Student: What is the target, and where would a binder sit?

Tutor: It is a DUF1273 domain-containing protein from Oscillospiraceae. The site spans an early helix and the strands and loops toward the C-terminus. All structures and binding outcomes here are computed predictions, not measurements.

Student: The target sequence is: MRTKTCFFIGHRDAPDVLCPLLSDAVERHIIEYGVTEFIVGHYGRFDAMAASAVRKAKERHPEVTLTLLIPYYPPTCDTSDYDCTYYPEGMENVPRPFAIVKANEHMIRHCSFLICYSCDYIGNTRRLVEYAKSCEKRGNLKVENLADLNAVYF

The starting minibinder, 64 residues long, is: QKKRSKEARRLLATLIILLKLILRAKDSATREDYKKEFRKVYERFKKVDGGDKRLYRKLEKFIQ

Computed backbone of the complex, before any changes:
């Protein structure tokens, strides 16, 4: 049986008002999809909000773990706040300027779920979400973008 | 409108979040607080965007 895993990708400047929606998405992935491991980066506000949301969810769901994605050593934060760390195979060969993007691409290929926040915004976040959408079309990943209006009629 | 400015896009993104929070709200005080913030952001969005009446009519349903 494969562990069901969920990764996070979002804008570094994601607004705090997003926090309740992110918490709902985390809870939904636990209850509806059976996610037991959440994997998060440490490179902006969305990542920090995601880690916080998972830590709160762990209070209700003790089987859930929070794993820190490490794109290069040494890590830029204290790893003791996480249950595990994860350093993708082959990252030692990736030049430092590309490490975060390559680690994120790895997670898109290897996780079951992605919770993201991407608006009409140019940059690595948008490109990564487009890549994730292509993986979703092939059936390898399920993506939820919190910027999507799916719950609101147009 | 394919020519939406960066400011208009950011305001629209905030409006989308606020709409979801309005729909999510468990009590009327919380919902009304989000509606008040929505109205403030929406008025600025209309001044900046200048565009899509169909979108505006849909958004206005949530602040009634």
């Amino acid at each position: 049986m494969r562990t069901k895993t969920c990764f996070f990708i979002g804008h570094r400047d994601a607004p705090d008002v997003l926090c309740p929606l992110l918490s709902d998405a985390v809870e939904r992935h636990i209850i509806e999809y059976g996610v037991t491991e959440f994997i998060v980066g440490h490179y902006g506000r969305f990542d920090a909000m995601a880690a916080s949301a998972v830590r709160k969810a762990k209070e209700r769901h003790p089987e859930v773990t929070l794993t820190l994605l490490i794109p290069y050593y040494p890590p830029t934060c204290d790893t003791s706040d996480y249950d595990c760390t994860y350093y993708p195979e082959g990252m030692e060969n990736v030049p430092r300027p590309f490490a975060i993007v390559k680690a994120n691409e790895h997670m898109i290929r290897h996780c079951s779920f992605l919770i993201c926040y991407s608006c009409d915004y140019i940059g690595n976040t948008r490109r990564l979400v487009e890549y994730a959408k292509s993986c979703e079309k092939r059936g390898n990943l399920k993506v939820e973008n919190l910027a999507d209006l799916n719950a609101v009629y147009f | 409108q394919k020519k939406r400015s960066k400011e208009a896009r950011r305001l629209l993104a905030t409006l989308i979040i606020l709409l979801k929070l309005i729909l999510r709200a468990k009590d009327s005080a919380t919902r009304e607080d989000y509606k008040k913030e929505f109205r403030k952001v929406y008025e600025r969005f209309k001044k900046v965007d200048g565009g899509d009446k169909r979108l505006y009519r849909k958004l206005e349903k949530f602040i009634q």

What happens with R10M and K20R?

Tutor: This mutant is predicted to be harmless but no better, so the start remains the baseline. Both changes lie in the binder's first helix, and neither design has a reliable pose to interpret.

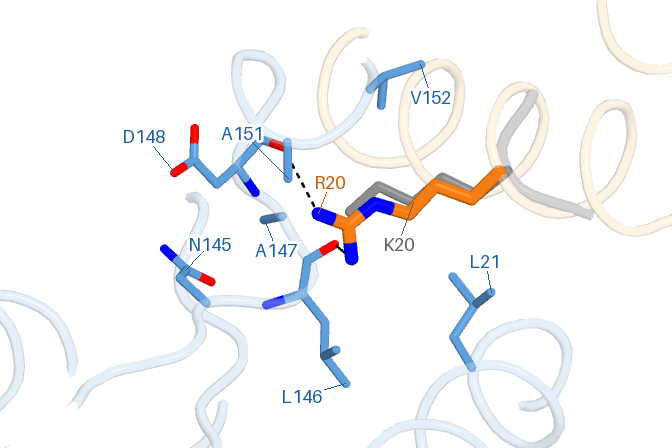
K20R near target Leu21 and Leu146, with the old side chain gray, the new one orange and target residues blue. Here and below, any dashes link polar atoms that lie close in one sampled model; the text follows the consensus of the predictions, so the two can differ.

Student: What about L23Q?

Tutor: It is predicted to be helpful and becomes the baseline. The binder now has a defined pose, yet the polar Gln23, in its first helix, makes no lasting target contact, so direct contacts don't explain the gain.

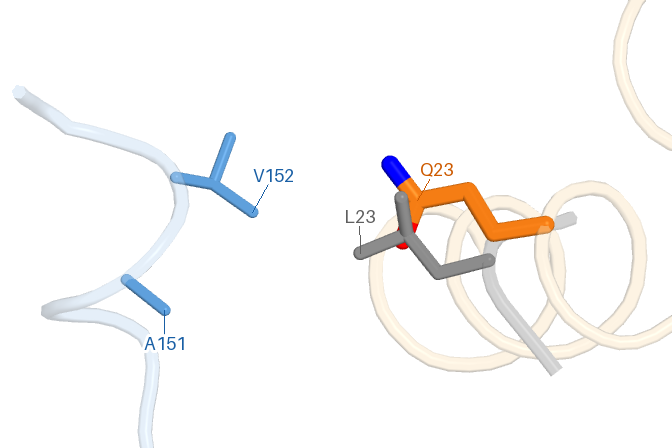
L23Q near target Ala151 and Val152.

Student: And K58G, in the third helix?

Tutor: That is predicted to be harmful, so Lys58 stays. The lysine hydrogen-bonds to the backbone of target Tyr153, whereas glycine only grazes Phe154. Binder Leu59 gains contact with that phenylalanine, but binder Ile17 loses target Leu21. Glycine may both sacrifice reach and loosen the helix.

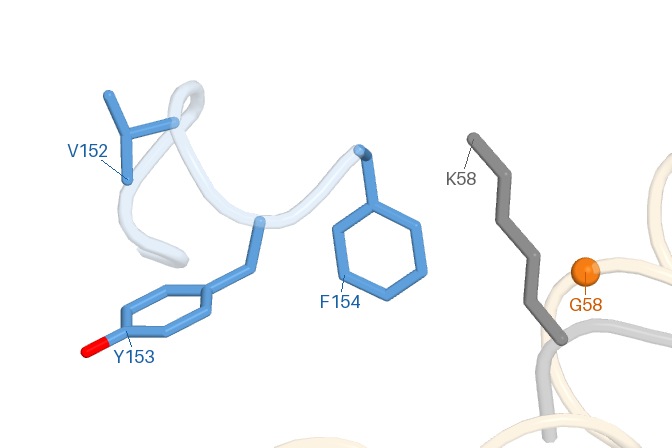
K58G near target Tyr153 and Phe154.

Student: How do L19F and L21R fare together?

Tutor: The pair is predicted to be damaging and is dropped. In the baseline's first helix, Leu19 rests against target Val152, and Leu21 against target Val17, Pro20 and Leu21. The mutant has no dependable pose. A charge facing that greasy patch could be responsible, as could the bulkier ring.

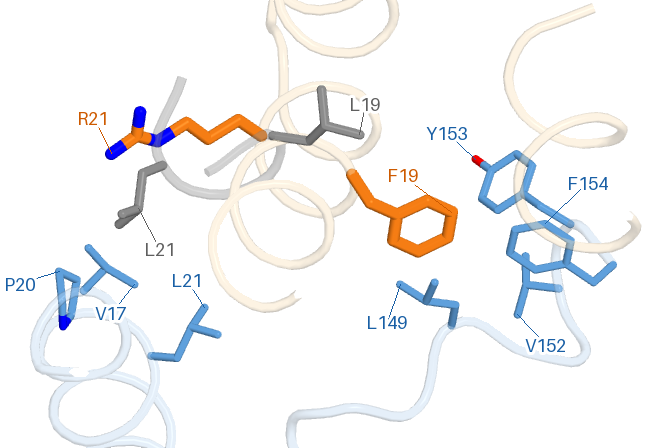
L19F and L21R near target Val17, Pro20, Leu21 and Val152.

Student: What does K20R do alone?

Tutor: Here it is predicted to be advantageous, and it joins the baseline. Like lysine, binder Arg20 lies against target Leu21, but it also reaches Val152 and hydrogen-bonds to the Leu146 backbone. These gains apparently outweigh the like charge of nearby target Arg28 and binder Leu18 leaving target Val17. The earlier mutant carrying it had R10M and lacked L23Q, so context seems to matter.

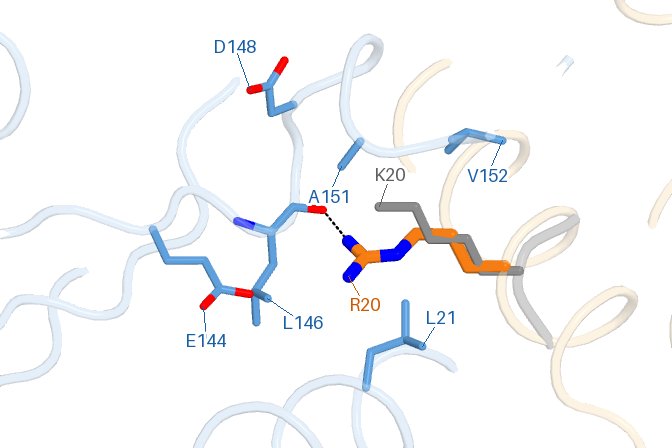
K20R near target Leu21, Glu144, Leu146 and Val152.

Student: What about R9A with I16V?

Tutor: This first-helix pair is predicted to be helpful, and both are kept. Binder Arg9 had a salt bridge to target Asp120, a backbone hydrogen bond to Cys119 and packing against Tyr121; alanine simply sits against Asp120. At binder position 16, valine keeps target Leu149 and trades Val152 for Ala147.

Elsewhere, binder Arg4 forms a salt bridge with target Asp120, binder Arg20 forms one with target Glu144, and binder Lys6 meets target Tyr121, while binder Arg10 leaves target His11, Cys119 and Asp120. Smaller side chains may let the helix settle differently, though neither change can be credited alone.

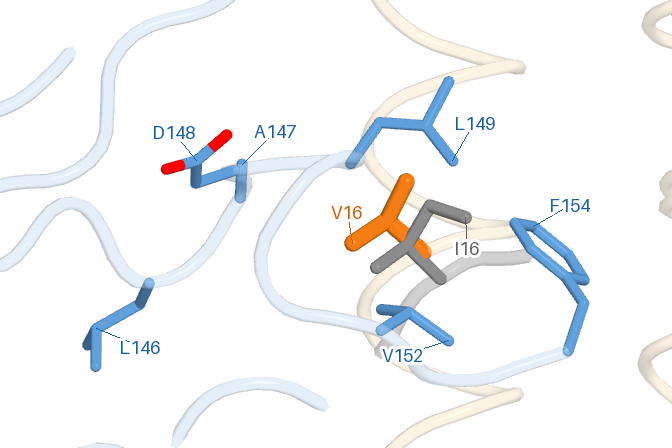
I16V near target Ala147, Leu149 and Val152.

Student: And R20V with R24M?

Tutor: That mutant is predicted to be severely damaging, so both arginines stay. Their salt bridges to target Glu144 and Asp24 vanish, as does the hydrogen bond to Leu146. Both replacements touch target Leu21, and valine also reaches Leu149 and Tyr153, but the binder shifts and its Arg4 loses target Asp120. Nonpolar packing seems a poor substitute for these polar links.

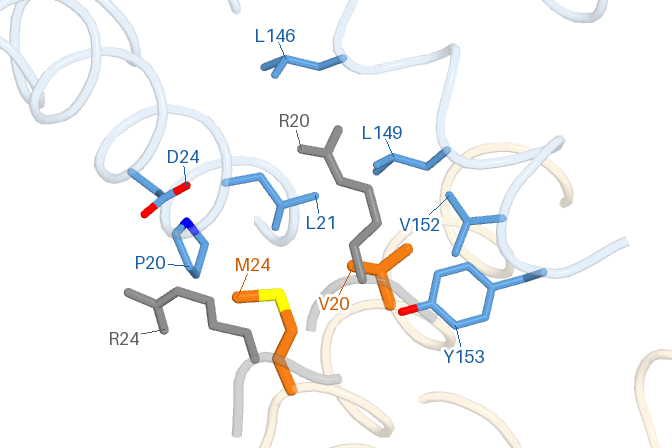
R20V and R24M near target Leu21, Asp24, Leu149 and Tyr153.

Student: What about R24V with K61M?

Tutor: It is predicted to be harmful and is set aside. Binder position 24 loses its salt bridge to target Asp24, and position 61, in the third helix, loses target Phe154. Neither new side chain finds a regular partner, so either loss could matter.

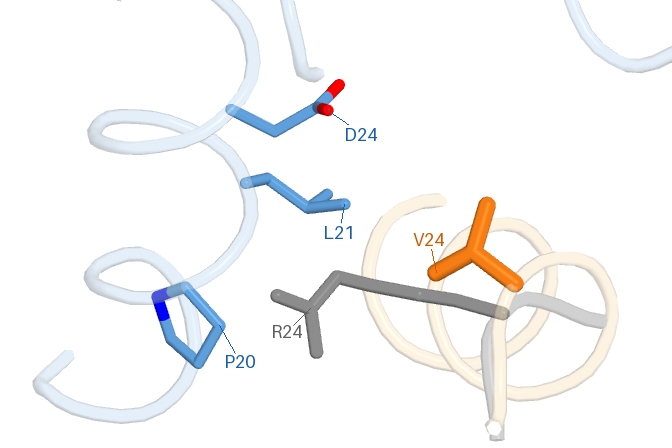
R24V near target Pro20, Leu21 and Asp24.

Student: How about S5F and Y34R?

Tutor: The combination is predicted to be very harmful and is discarded. In a binder loop, Phe5 reaches target Tyr121, which serine did not; in the second helix, Arg34 loses tyrosine's faint touch on target Pro20. Binder Arg10 regains target Cys119 and Asp120, but binder Arg4, Lys6 and Ala9 lose their contacts at Asp120 and Tyr121. The ring may displace its neighbours, or losing tyrosine may disturb the fold.

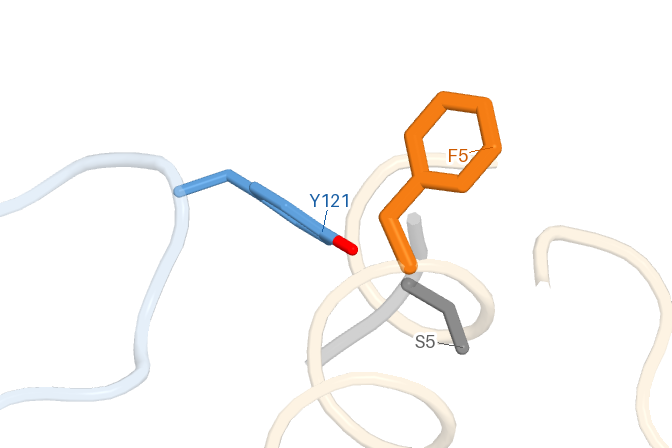
S5F near target Tyr121.

Student: What does K61R do?

Tutor: It is predicted to be tolerated, without gain, so the baseline keeps Lys61. Either long, positive side chain lies against target Phe154, which probably makes them interchangeable.

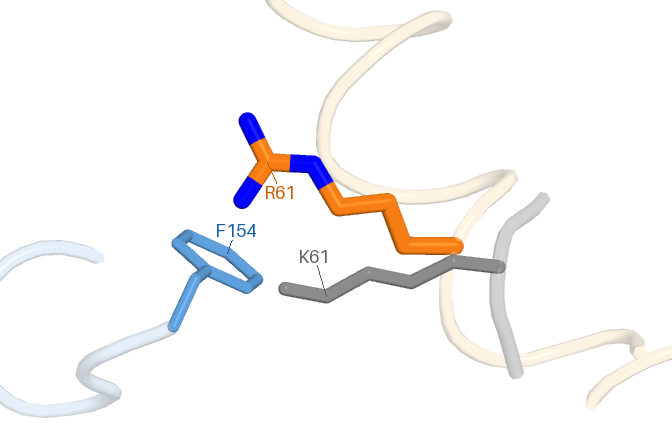
K61R near target Phe154.

Student: And R4H with L21P?

Tutor: This mutant is predicted to be highly damaging and goes no further. Binder Arg4 paired with target Asp120, and binder Leu21 covered target Val17, Pro20 and Leu21; now no reliable pose emerges. Proline probably disrupts the first helix, although losing the loop's arginine may contribute.

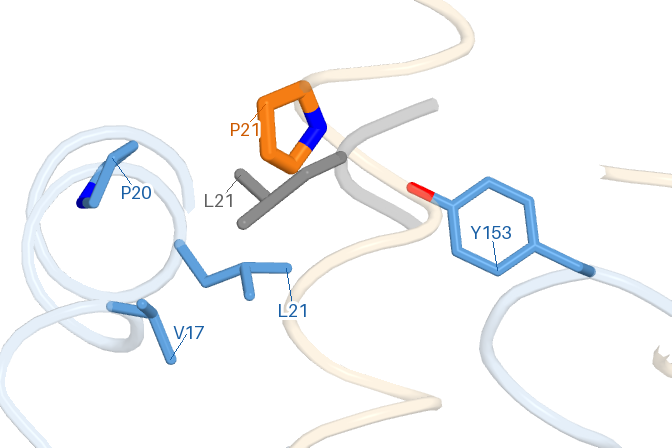
L21P near target Val17, Pro20 and Leu21.

Student: What about I17V?

Tutor: The change is predicted to be harmless, leaving the baseline as it is. In the first helix, valine keeps isoleucine's contacts with target Val17, Leu18 and Leu21 and adds Tyr117. Either branched, nonpolar residue seems to suit this patch.

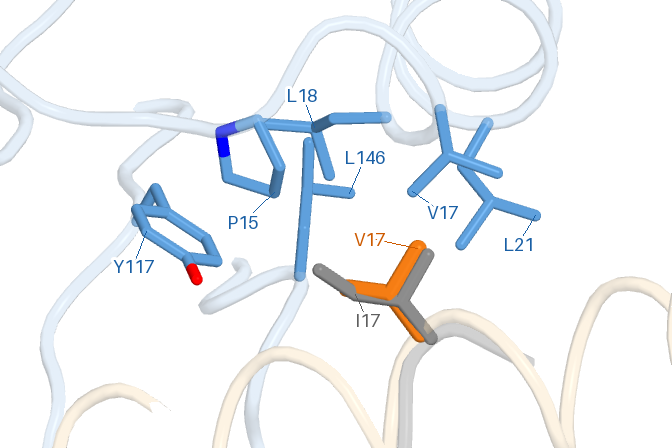
I17V near target Val17, Leu18, Leu21 and Tyr117.

Student: How do K58R and F62N fare?

Tutor: The pair is predicted to be tolerated, but brings no advance and isn't kept. Binder Lys58 only brushes target Phe154 in this baseline, while arginine lies against both Tyr153 and Phe154. Binder position 62 moves from Phe154 to Tyr153. A gain may be offsetting a loss.

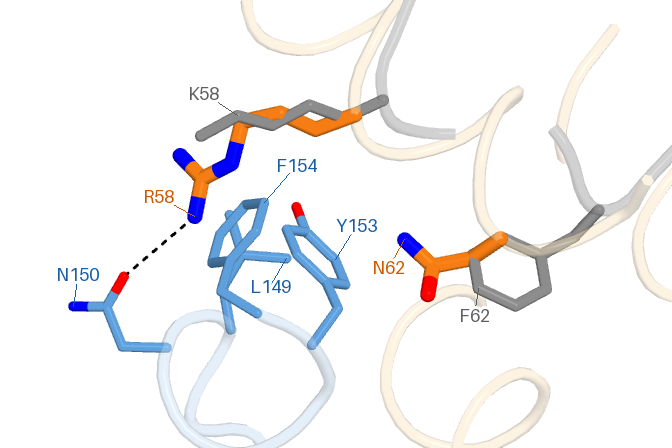
K58R and F62N near target Tyr153 and Phe154.

Student: And V16L with R24N?

Tutor: That is predicted to be very damaging, so neither is retained. Binder Leu16 keeps target Leu149 but loses Ala147, and binder Asn24 merely skims target Leu21 instead of pairing with Asp24. The binder shifts, losing contacts at target Asp120 and Tyr121. Every mutant replacing Arg24 so far fares worse, though always with another change alongside.

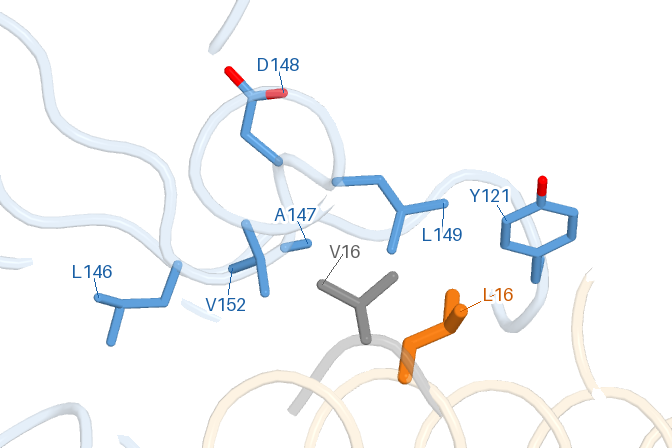
V16L near target Ala147 and Leu149.

Student: What does T14E do?

Tutor: It is predicted to be harmful, so Thr14 stays. This first-helix threonine lightly touches target Pro15, and glutamate makes no consistent contact. So small a loss doesn't readily explain the result.

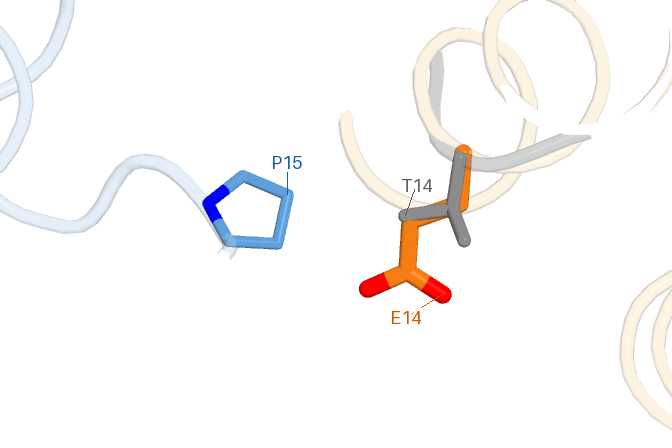
T14E near target Pro15.

Student: What about R20W?

Tutor: Tryptophan is predicted to be severely harmful there and is rejected. Arginine combined packing with a salt bridge to target Glu144 and a hydrogen bond to the Leu146 backbone; the mutant has no trustworthy pose. A rigid, uncharged ring presumably cannot reproduce that arrangement.

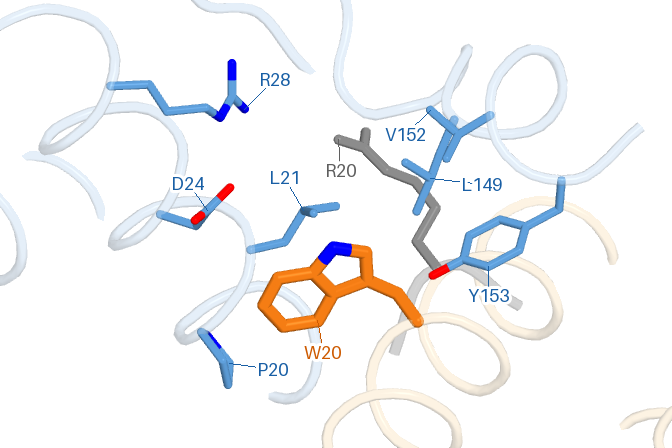
R20W near target Leu21, Arg28 and Val152.

Student: And R10F with L59F?

Tutor: This pair is predicted to be advantageous and becomes the baseline. Binder position 10 trades a salt bridge with target Asp13 for packing against His11 and Cys119. In the third helix, Phe59 reaches target Leu149 and Phe154, where leucine had no stable contact. Binder Ala9 gains target Cys119, while binder Ala13 loses target Tyr117. Both rings plausibly fill space, but their contributions can't be separated.

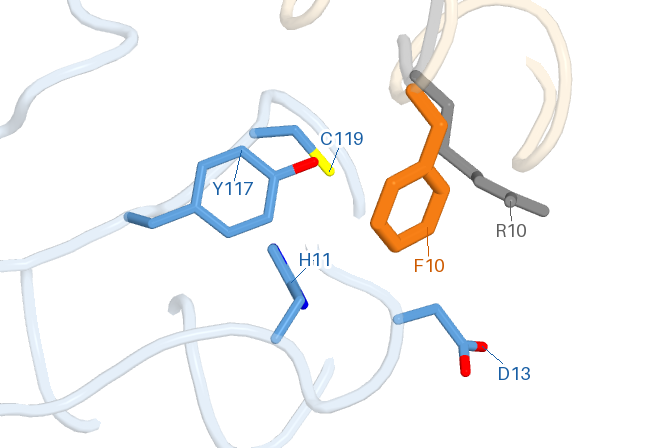
R10F near target His11, Asp13 and Cys119.

Student: Which design is best overall?

Tutor: This baseline, predicted to be far better than the start, carries R9A, R10F, I16V, K20R, L23Q and L59F: QKKRSKEAAFLLATLVILLRLIQRAKDSATREDYKKEFRKVYERFKKVDGGDKRLYRKFEKFIQ

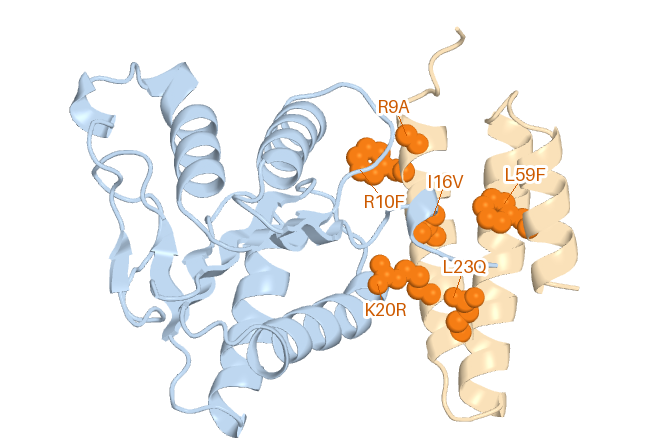
The final complex, with the target pale blue, the binder pale orange and changed side chains as orange spheres.

Student: So what does this target want from a binder?

Tutor: The predictions favor a helix with a nonpolar face: isoleucine or valine at 17 and leucine at 21 against the patch around target Val17 and Leu21, with binder Val16 and Leu19 toward target Leu149 and Val152. The third helix adds Leu55, Lys58, Phe59 and Phe62 around target Leu149 and Phe154. A small residue at binder position 9 and an aromatic at 10 appear to suit the region around target Cys119, though neither was changed alone.

They also favor arginines at binder positions 4, 20 and 24, pairing with target Asp120, Glu144 and Asp24, with the clearest evidence at 20. Binder Gln23 ends up hydrogen-bonded to the backbone of target Tyr153. They disfavor uncharged replacements for those arginines, glycine at 58, glutamate at 14 and, less certainly, proline or arginine at 21.